User: How can a nanobody grip a site that mixes greasy side chains, opposite charges and a strand's polar backbone? The target is an antibiotic biosynthesis monooxygenase from Alphaproteobacteria.

Target: MKRSTFGQINRITTAAGKRDEVFQLVLTGSDKMPGCKSYVVGKDAENEDVIWVSEVWDSPDLQAASLKLPETGAAVEEAMSMIVTFETVATTAPTIAV

Starting nanobody: QVQLAETGGGLVQPGGARTLSCAASESKGLLKRTGWYRQAPGKPRELVAEIKLNDGTKYGDSLKGRFTISRDNAANTVNLQMNNLAPEDTALYYCNAVYIISEGRAEYWGQGTQVTVSS

Here is the predicted structure of the unmutated complex.
Amino acid sequence: MKRSTFGQINRITTAAGKRDEVFQLVLTGSDKMPGCKSYVVGKDAENEDVIWVSEVWDSPDLQAASLKLPETGAAVEEAMSMIVTFETVATTAPTIAV
Amino acid sequence: QVQLAETGGGLVQPGGARTLSCAASESKGLLKRTGWYRQAPGKPRELVAEIKLNDGTKYGDSLKGRFTISRDNAANTVNLQMNNLAPEDTALYYCNAVYIISEGRAEYWGQGTQVTVSS
Repeated sequence: MKRSTFGQINRITTAAGKRDEVFQLVLTGSDKMPGCKSYVVGKDAENEDVIWVSEVWDSPDLQAASLKLPETGAAVEEAMSMIVTFETVATTAPTIAV
Repeated sequence: QVQLAETGGGLVQPGGARTLSCAASESKGLLKRTGWYRQAPGKPRELVAEIKLNDGTKYGDSLKGRFTISRDNAANTVNLQMNNLAPEDTALYYCNAVYIISEGRAEYWGQGTQVTVSS
């Protein structure tokens, strides 16, 4: 059977002209995060300064631990200088299909 | 609205040790950093230590390696271990946290906890 999972949908606004840089940094190491079941990053179709991130994790603790991974932590720290706002617009309990 | 609660202050003997803890009332946005500051009467507020989201740390120049900041994920606190305390460490110790939220940067301060080192 499917396990309970933890989902978040986050909206990031970047400094003008920095979206592409932040987009690449948010993706850094995302394929190597223990407990991550889905990590989809999208550029907003209308607002050139907005990025959306949809995440699915086995637990909130594993999401938090991802920031301590060397590659991921360094990338997040670099991205923060270019992030103007961060908002979790939804927290979900996704069901993961195989 | 984030509220920061400091615990662990009080009276301590010279050479003694003490751990201060900072807990946030709620977690919002992207936590950029949490730090400890102190202010003695008649002196400017000064950085004691700060810890970033990735556990990177920074310390004030005058602390001589006696203080350690750490994050306790199980207790959801940021702690300041203070060792070999001396009278010059007497101060009001404040927790500070900086978040990136939907309105931008948000900075929060605790009420402070008094540490008094007596002879």

Model: It has to cover nonpolar surface while finding partners for any polar groups it takes away from water. Every structure, gain, loss and tie here is a computational estimate, not a measurement. Numbering is sequential along each chain, with no antibody scheme, and the parent is the best design so far.

User: How does the nanobody fare with N to S at position 54, I to P at 100 and G to K at 104?

Model: It probably falls far below the parent. In CDR3, I100 rests against target M80, I83, T85 and F86, while binder N54 and G104 only graze the site. The mutant has no reliable placement. Proline may distort the loop, but the edits cannot be separated.

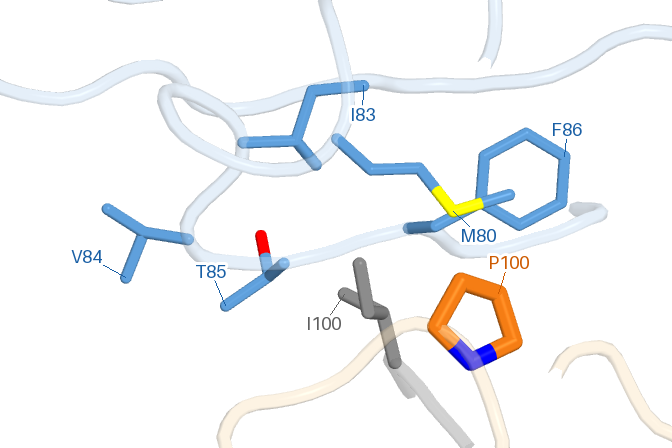
I to P at position 100, overlaid on the parent's pose, with the old side chain gray, the new orange, and target M80 and I83 to F86 blue. Only one of the repeated predictions is pictured each time, with dashes for its possible hydrogen bonds; the text counts only contacts that most of the models share.

User: Which way does affinity move with D to W at position 55, I to L at 100 and R to I at 105?

Model: Sharply downward, in the prediction. The parent's D55 forms a salt bridge with target K68, and its R105 hydrogen-bonds to the backbone of target M80. The replacements lack those charged groups, and leucine reshapes position 100. No convincing complex emerges.

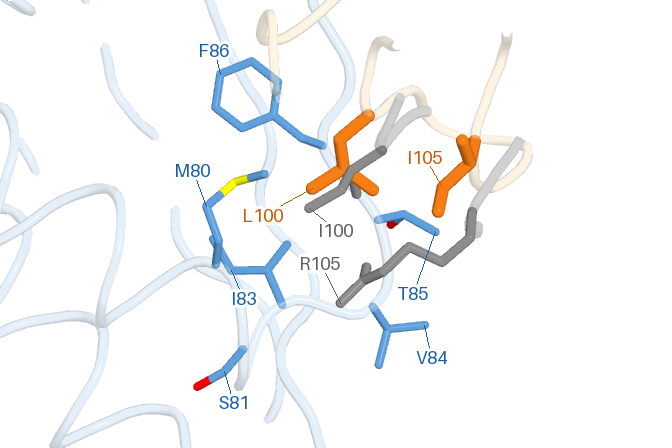
I to L at position 100 and R to I at 105, beside target M80, S81 and I83 to F86.

User: Is K to I at position 32 likely to harm binding?

Model: No, it is predicted to help, and this mutant becomes the parent. Both versions of this CDR1 residue lie against target M80. The partner is unchanged, but an uncharged side chain plausibly suits methionine better.

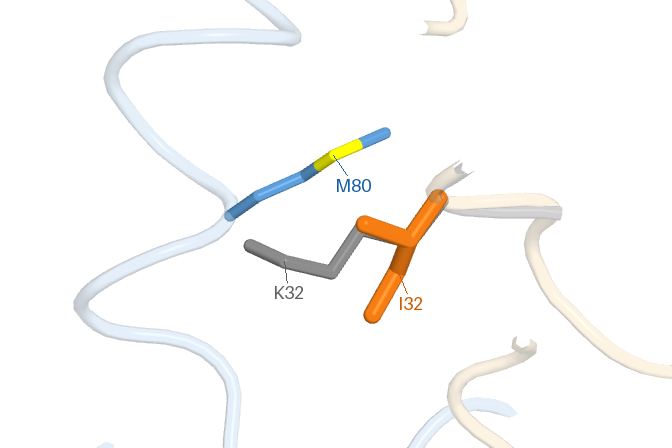
K to I at position 32, beside target M80.

User: Evaluate K to Y at position 28, G to V at 29 and L to K at 31.

Model: This mutant probably trails the parent badly. Binder K28 makes a backbone hydrogen bond with target T88, while G29 and L31 brush target F86 and M80, respectively. Afterward, the binder cannot be placed with confidence. Losing glycine's flexibility or adding charge at 31 might upset CDR1.

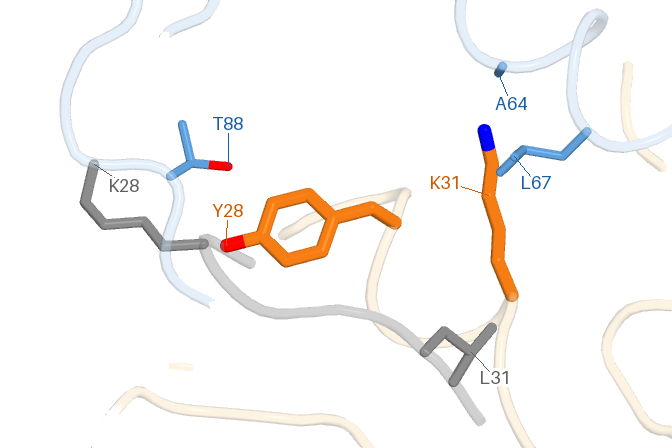
K to Y at position 28 and L to K at 31, overlaid on the parent's pose, with target A64, L67 and T88.

User: Where does affinity go with L to F at position 53, I to T at 101 and S to N at 102?

Model: Upward, as modelled, and all three edits carry forward. In CDR2, L53 touches target L67 and M80, whereas the larger ring also reaches G73, V76 and E77, apparently covering more of the helical surface. Binder positions 101 and 102 keep their backbone hydrogen bonds to target F86, though K28 loses its bond to target T88. This mutant alone cannot assign credit.

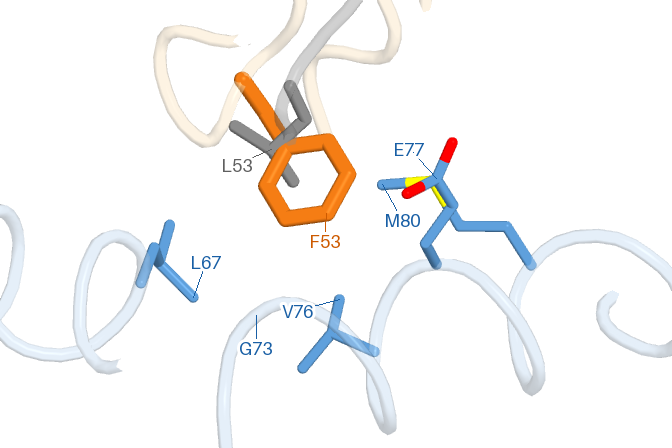
L to F at position 53, with target L67, G73, V76, E77 and M80.

User: Is binding likely to suffer from N to H at position 54, D to Q at 55 and R to D at 105?

Model: Yes, severe harm is expected. In this parent, N54 hydrogen-bonds to target E77, D55 pairs with target K68, and R105 bonds to the target backbone at M80 and I83. Glutamine lacks the charge for a salt bridge, and aspartate cannot donate arginine's hydrogen bonds, which may explain why no dependable pose appears.

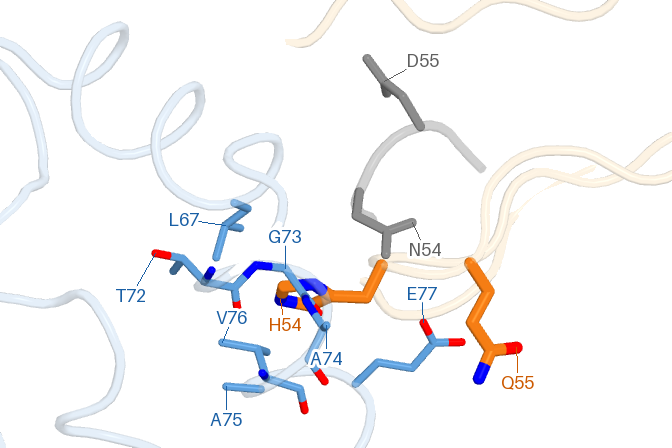
N to H at position 54 and D to Q at 55, overlaid on the parent's pose, with target L67 and T72 to E77.

User: How does a mutant with L to V at position 30, N to R at 54 and I to E at 100 compare?

Model: It probably does far worse than the parent. Binder L30 and I100 both cover target M80 and F86, so shortening one and charging the other could spoil that nonpolar patch. Arginine might seem suited to target E77, the partner of binder N54, but the mutant's placement is too uncertain to tell.

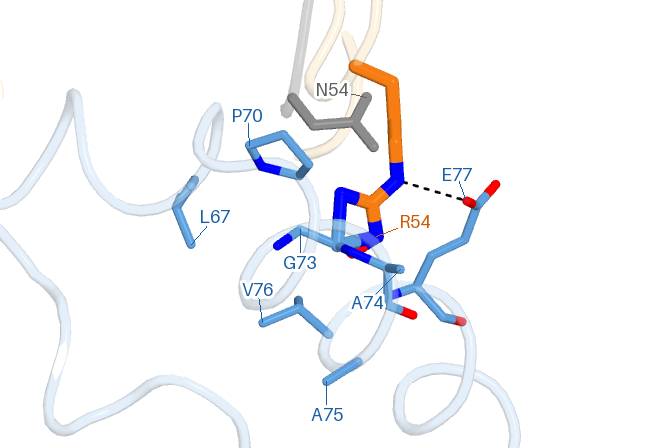
N to R at position 54, with target L67, P70 and G73 to E77.

User: Which direction does affinity take with E to R at position 103?

Model: The computed affinity rises, making this the new parent. Either CDR3 residue only skims target T85, so direct contacts do not explain the gain. Elsewhere, binder K28 regains its backbone bond to target T88.

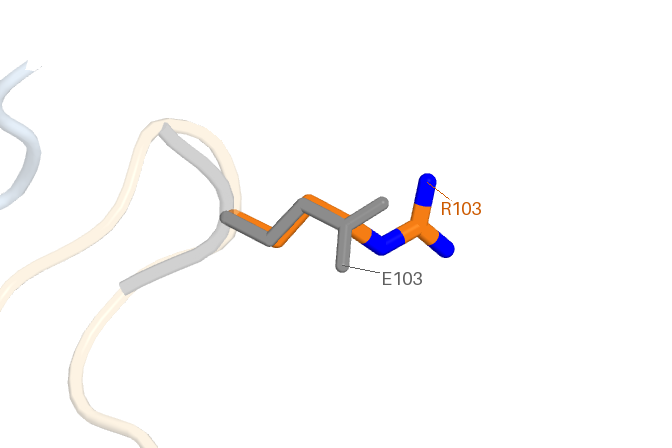
E to R at position 103, with no target residue near enough to draw.

User: Is F to L at position 53 likely to be harmful?

Model: Yes, predicted binding weakens. Leucine keeps target L67 and M80 but gives up G73, V76 and E77, and binder L30 and I100 slip off target M80. Binder N54 picks up target G73, apparently without compensating. This reversal isolates the value of F53, which stays.

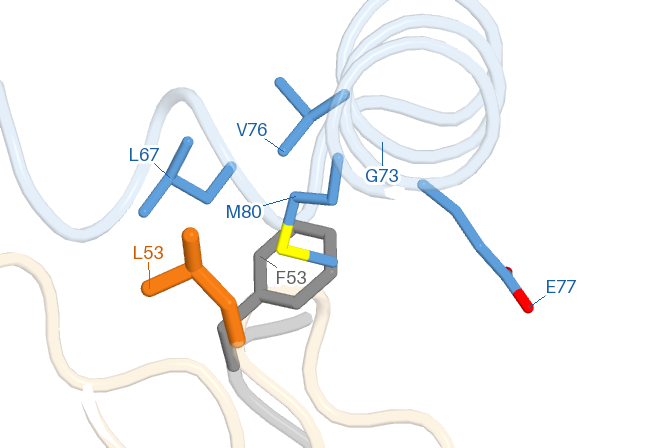
F to L at position 53, with target L67, G73, V76, E77 and M80.

User: Evaluate I to V at position 100.

Model: It probably underperforms the parent. Valine, one carbon smaller, still meets target T85 and F86 but loses M80 and I83, and binder F53 leaves target G73. Isoleucine seems to have the reach to span helix and strand.

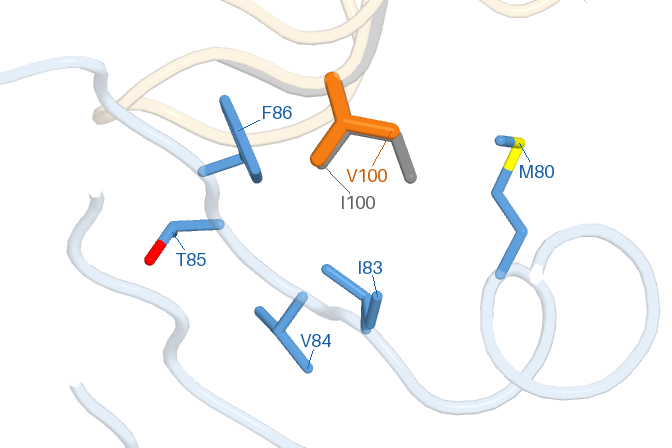
I to V at position 100, with target M80 and I83 to F86.

User: How does affinity respond to L to D at position 31?

Model: It is expected to drop. Both residues have only marginal contact with target M80, though binder K52 stops nestling against target E77. The cost may be indirect, with the new charge unsettling the binder's loops.

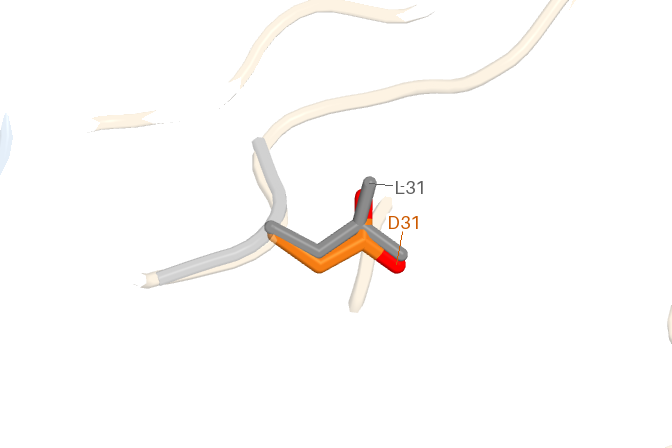
L to D at position 31, with no target residue within drawing range.

User: Would F to L at position 53, G to K at 56 and R to A at 103 hurt binding?

Model: Yes, the prediction is unfavorable. Leucine again loses target G73, V76 and E77. Binder K56 hardly reaches target E77, and position 103 stays peripheral. Binder N54 gains a hydrogen bond to target G73, but K52 and I100 each lose a packing contact. Removing the ring hurts on its own, so it likely contributes here.

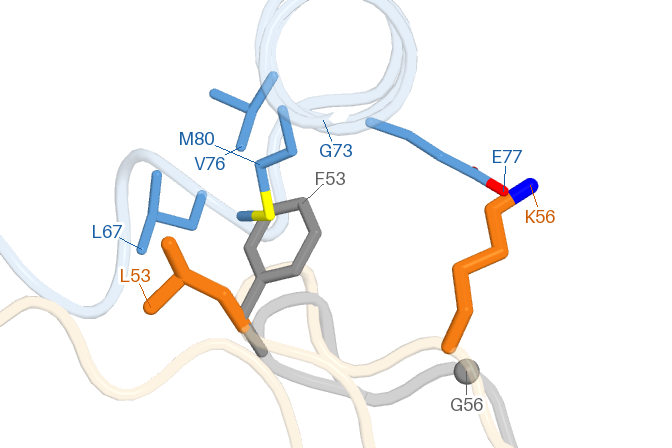
F to L at position 53 and G to K at 56, with target L67, G73, V76, E77 and M80.

User: How does I to F at position 100 measure up?

Model: It probably lands far below the parent. The ring keeps target M80 and I83 but loses T85 and F86. Binder R105 loses its bond to target M80, and binder K52 and F53 shed contacts too, suggesting that the extra bulk displaces the wider interface.

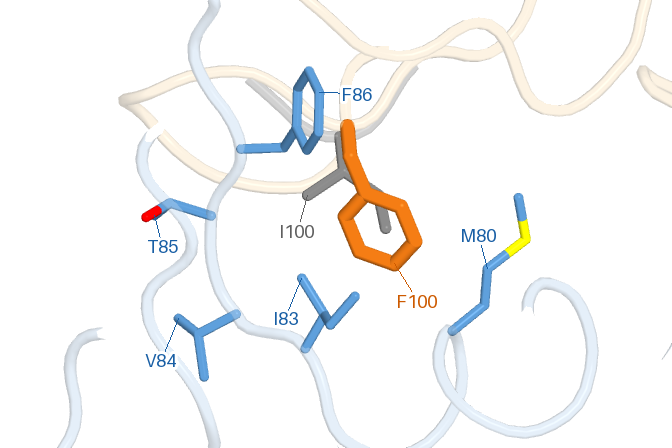
I to F at position 100, with target M80 and I83 to F86.

User: Which way does affinity shift with K to S at position 28, L to M at 30 and T to L at 101?

Model: Downward, by the computed estimate. Binder S28 and L101 preserve the backbone bonds, and M30 still covers target M80 and F86. Binder F53 loses target G73, but the contacts offer little other explanation.

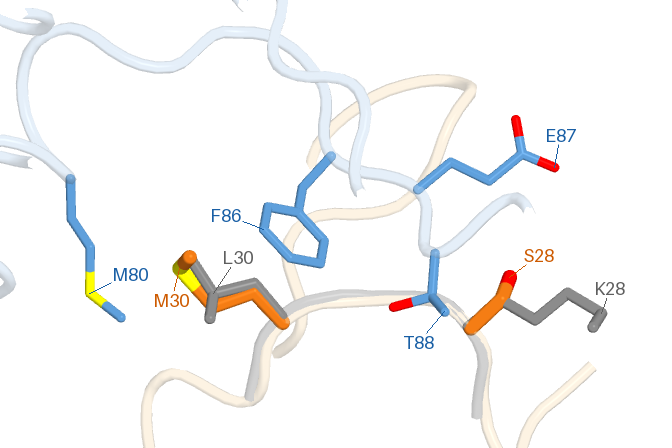
K to S at position 28 and L to M at 30, with target M80, F86, E87 and T88.

User: Is harm likely from K to R at position 28, N to D at 102 and R to K at 105?

Model: No, the modelled effect is about neutral, and the parent stays. Binder R28 adds a hydrogen bond to target T88. Binder D102 keeps its backbone bond but brings negative charge near target E87, and binder K105 lacks arginine's bonds to target M80 and I83. Gains and losses may cancel, or each may be small.

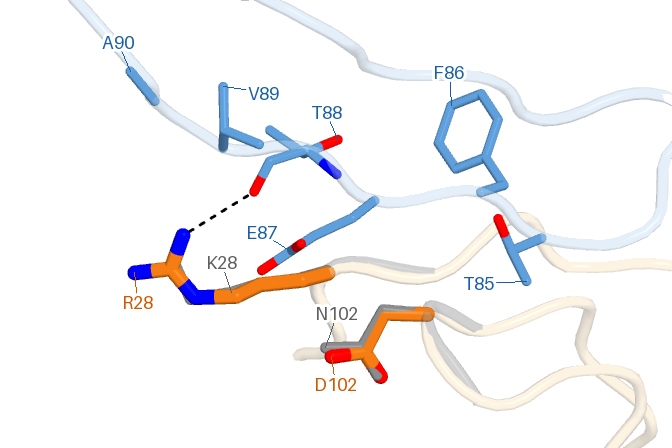
K to R at position 28 and N to D at 102, with target T85 to A90.

User: Evaluate L to P at position 30, D to F at 55 and R to N at 105.

Model: It probably underperforms the parent by a wide margin. The edits replace a leucine that covers target M80 and F86, remove the charge facing target K68 and shorten a donor to the target backbone. With no trustworthy bound structure, the blame cannot be divided.

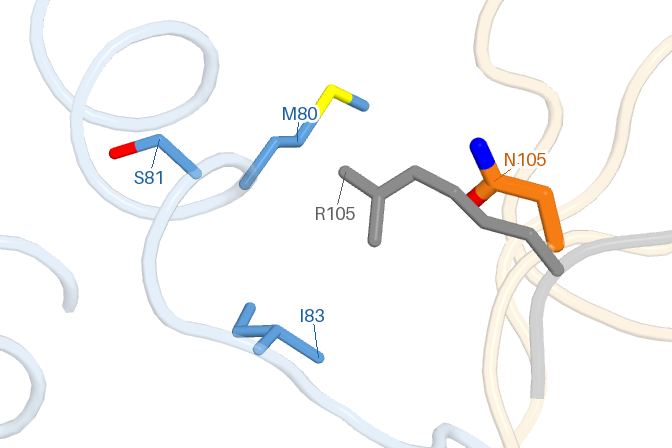
R to N at position 105, overlaid on the parent's pose, with target M80, S81 and I83.

User: Which design is best overall, and what does this target want?

Model: The best carries I32, F53, T101, N102 and R103, and is predicted to be far better than the start.

Final nanobody: QVQLAETGGGLVQPGGARTLSCAASESKGLLIRTGWYRQAPGKPRELVAEIKFNDGTKYGDSLKGRFTISRDNAANTVNLQMNNLAPEDTALYYCNAVYITNRGRAEYWGQGTQVTVSS

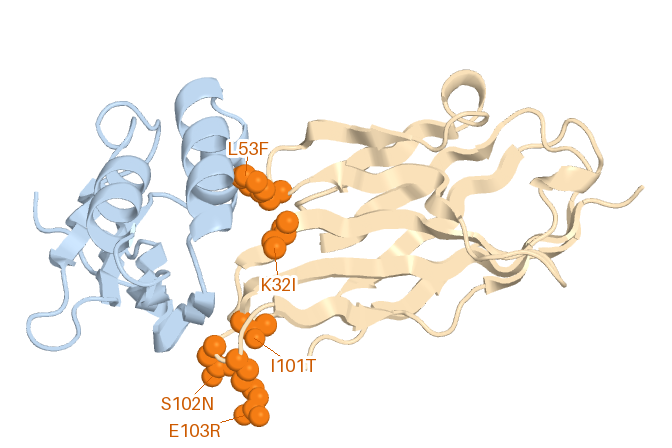
The final complex, with the target pale blue, the binder pale orange and side chains that differ from the start as orange spheres.

The predictions favor a nonpolar cluster around target M80, built from binder L30, I32, F53 and I100. Shape matters: position 53 prefers an aromatic ring to leucine, while position 100 prefers isoleucine to both smaller valine and larger phenylalanine.

Binder positions 28, 101 and 102 hold the target strand through backbone bonds that survive several side-chain changes. The favored design also keeps K52 opposite target E77, D55 opposite target K68 and R105 against the target backbone, though none is tested alone. Arginine is preferred to glutamate at 103, for no clear contact reason.

The predictions argue against resizing I100, shrinking F53 or putting aspartate at 31. Proline at 30 or 100 and replacements of N54 or D55 also look risky, although they appear only alongside other edits.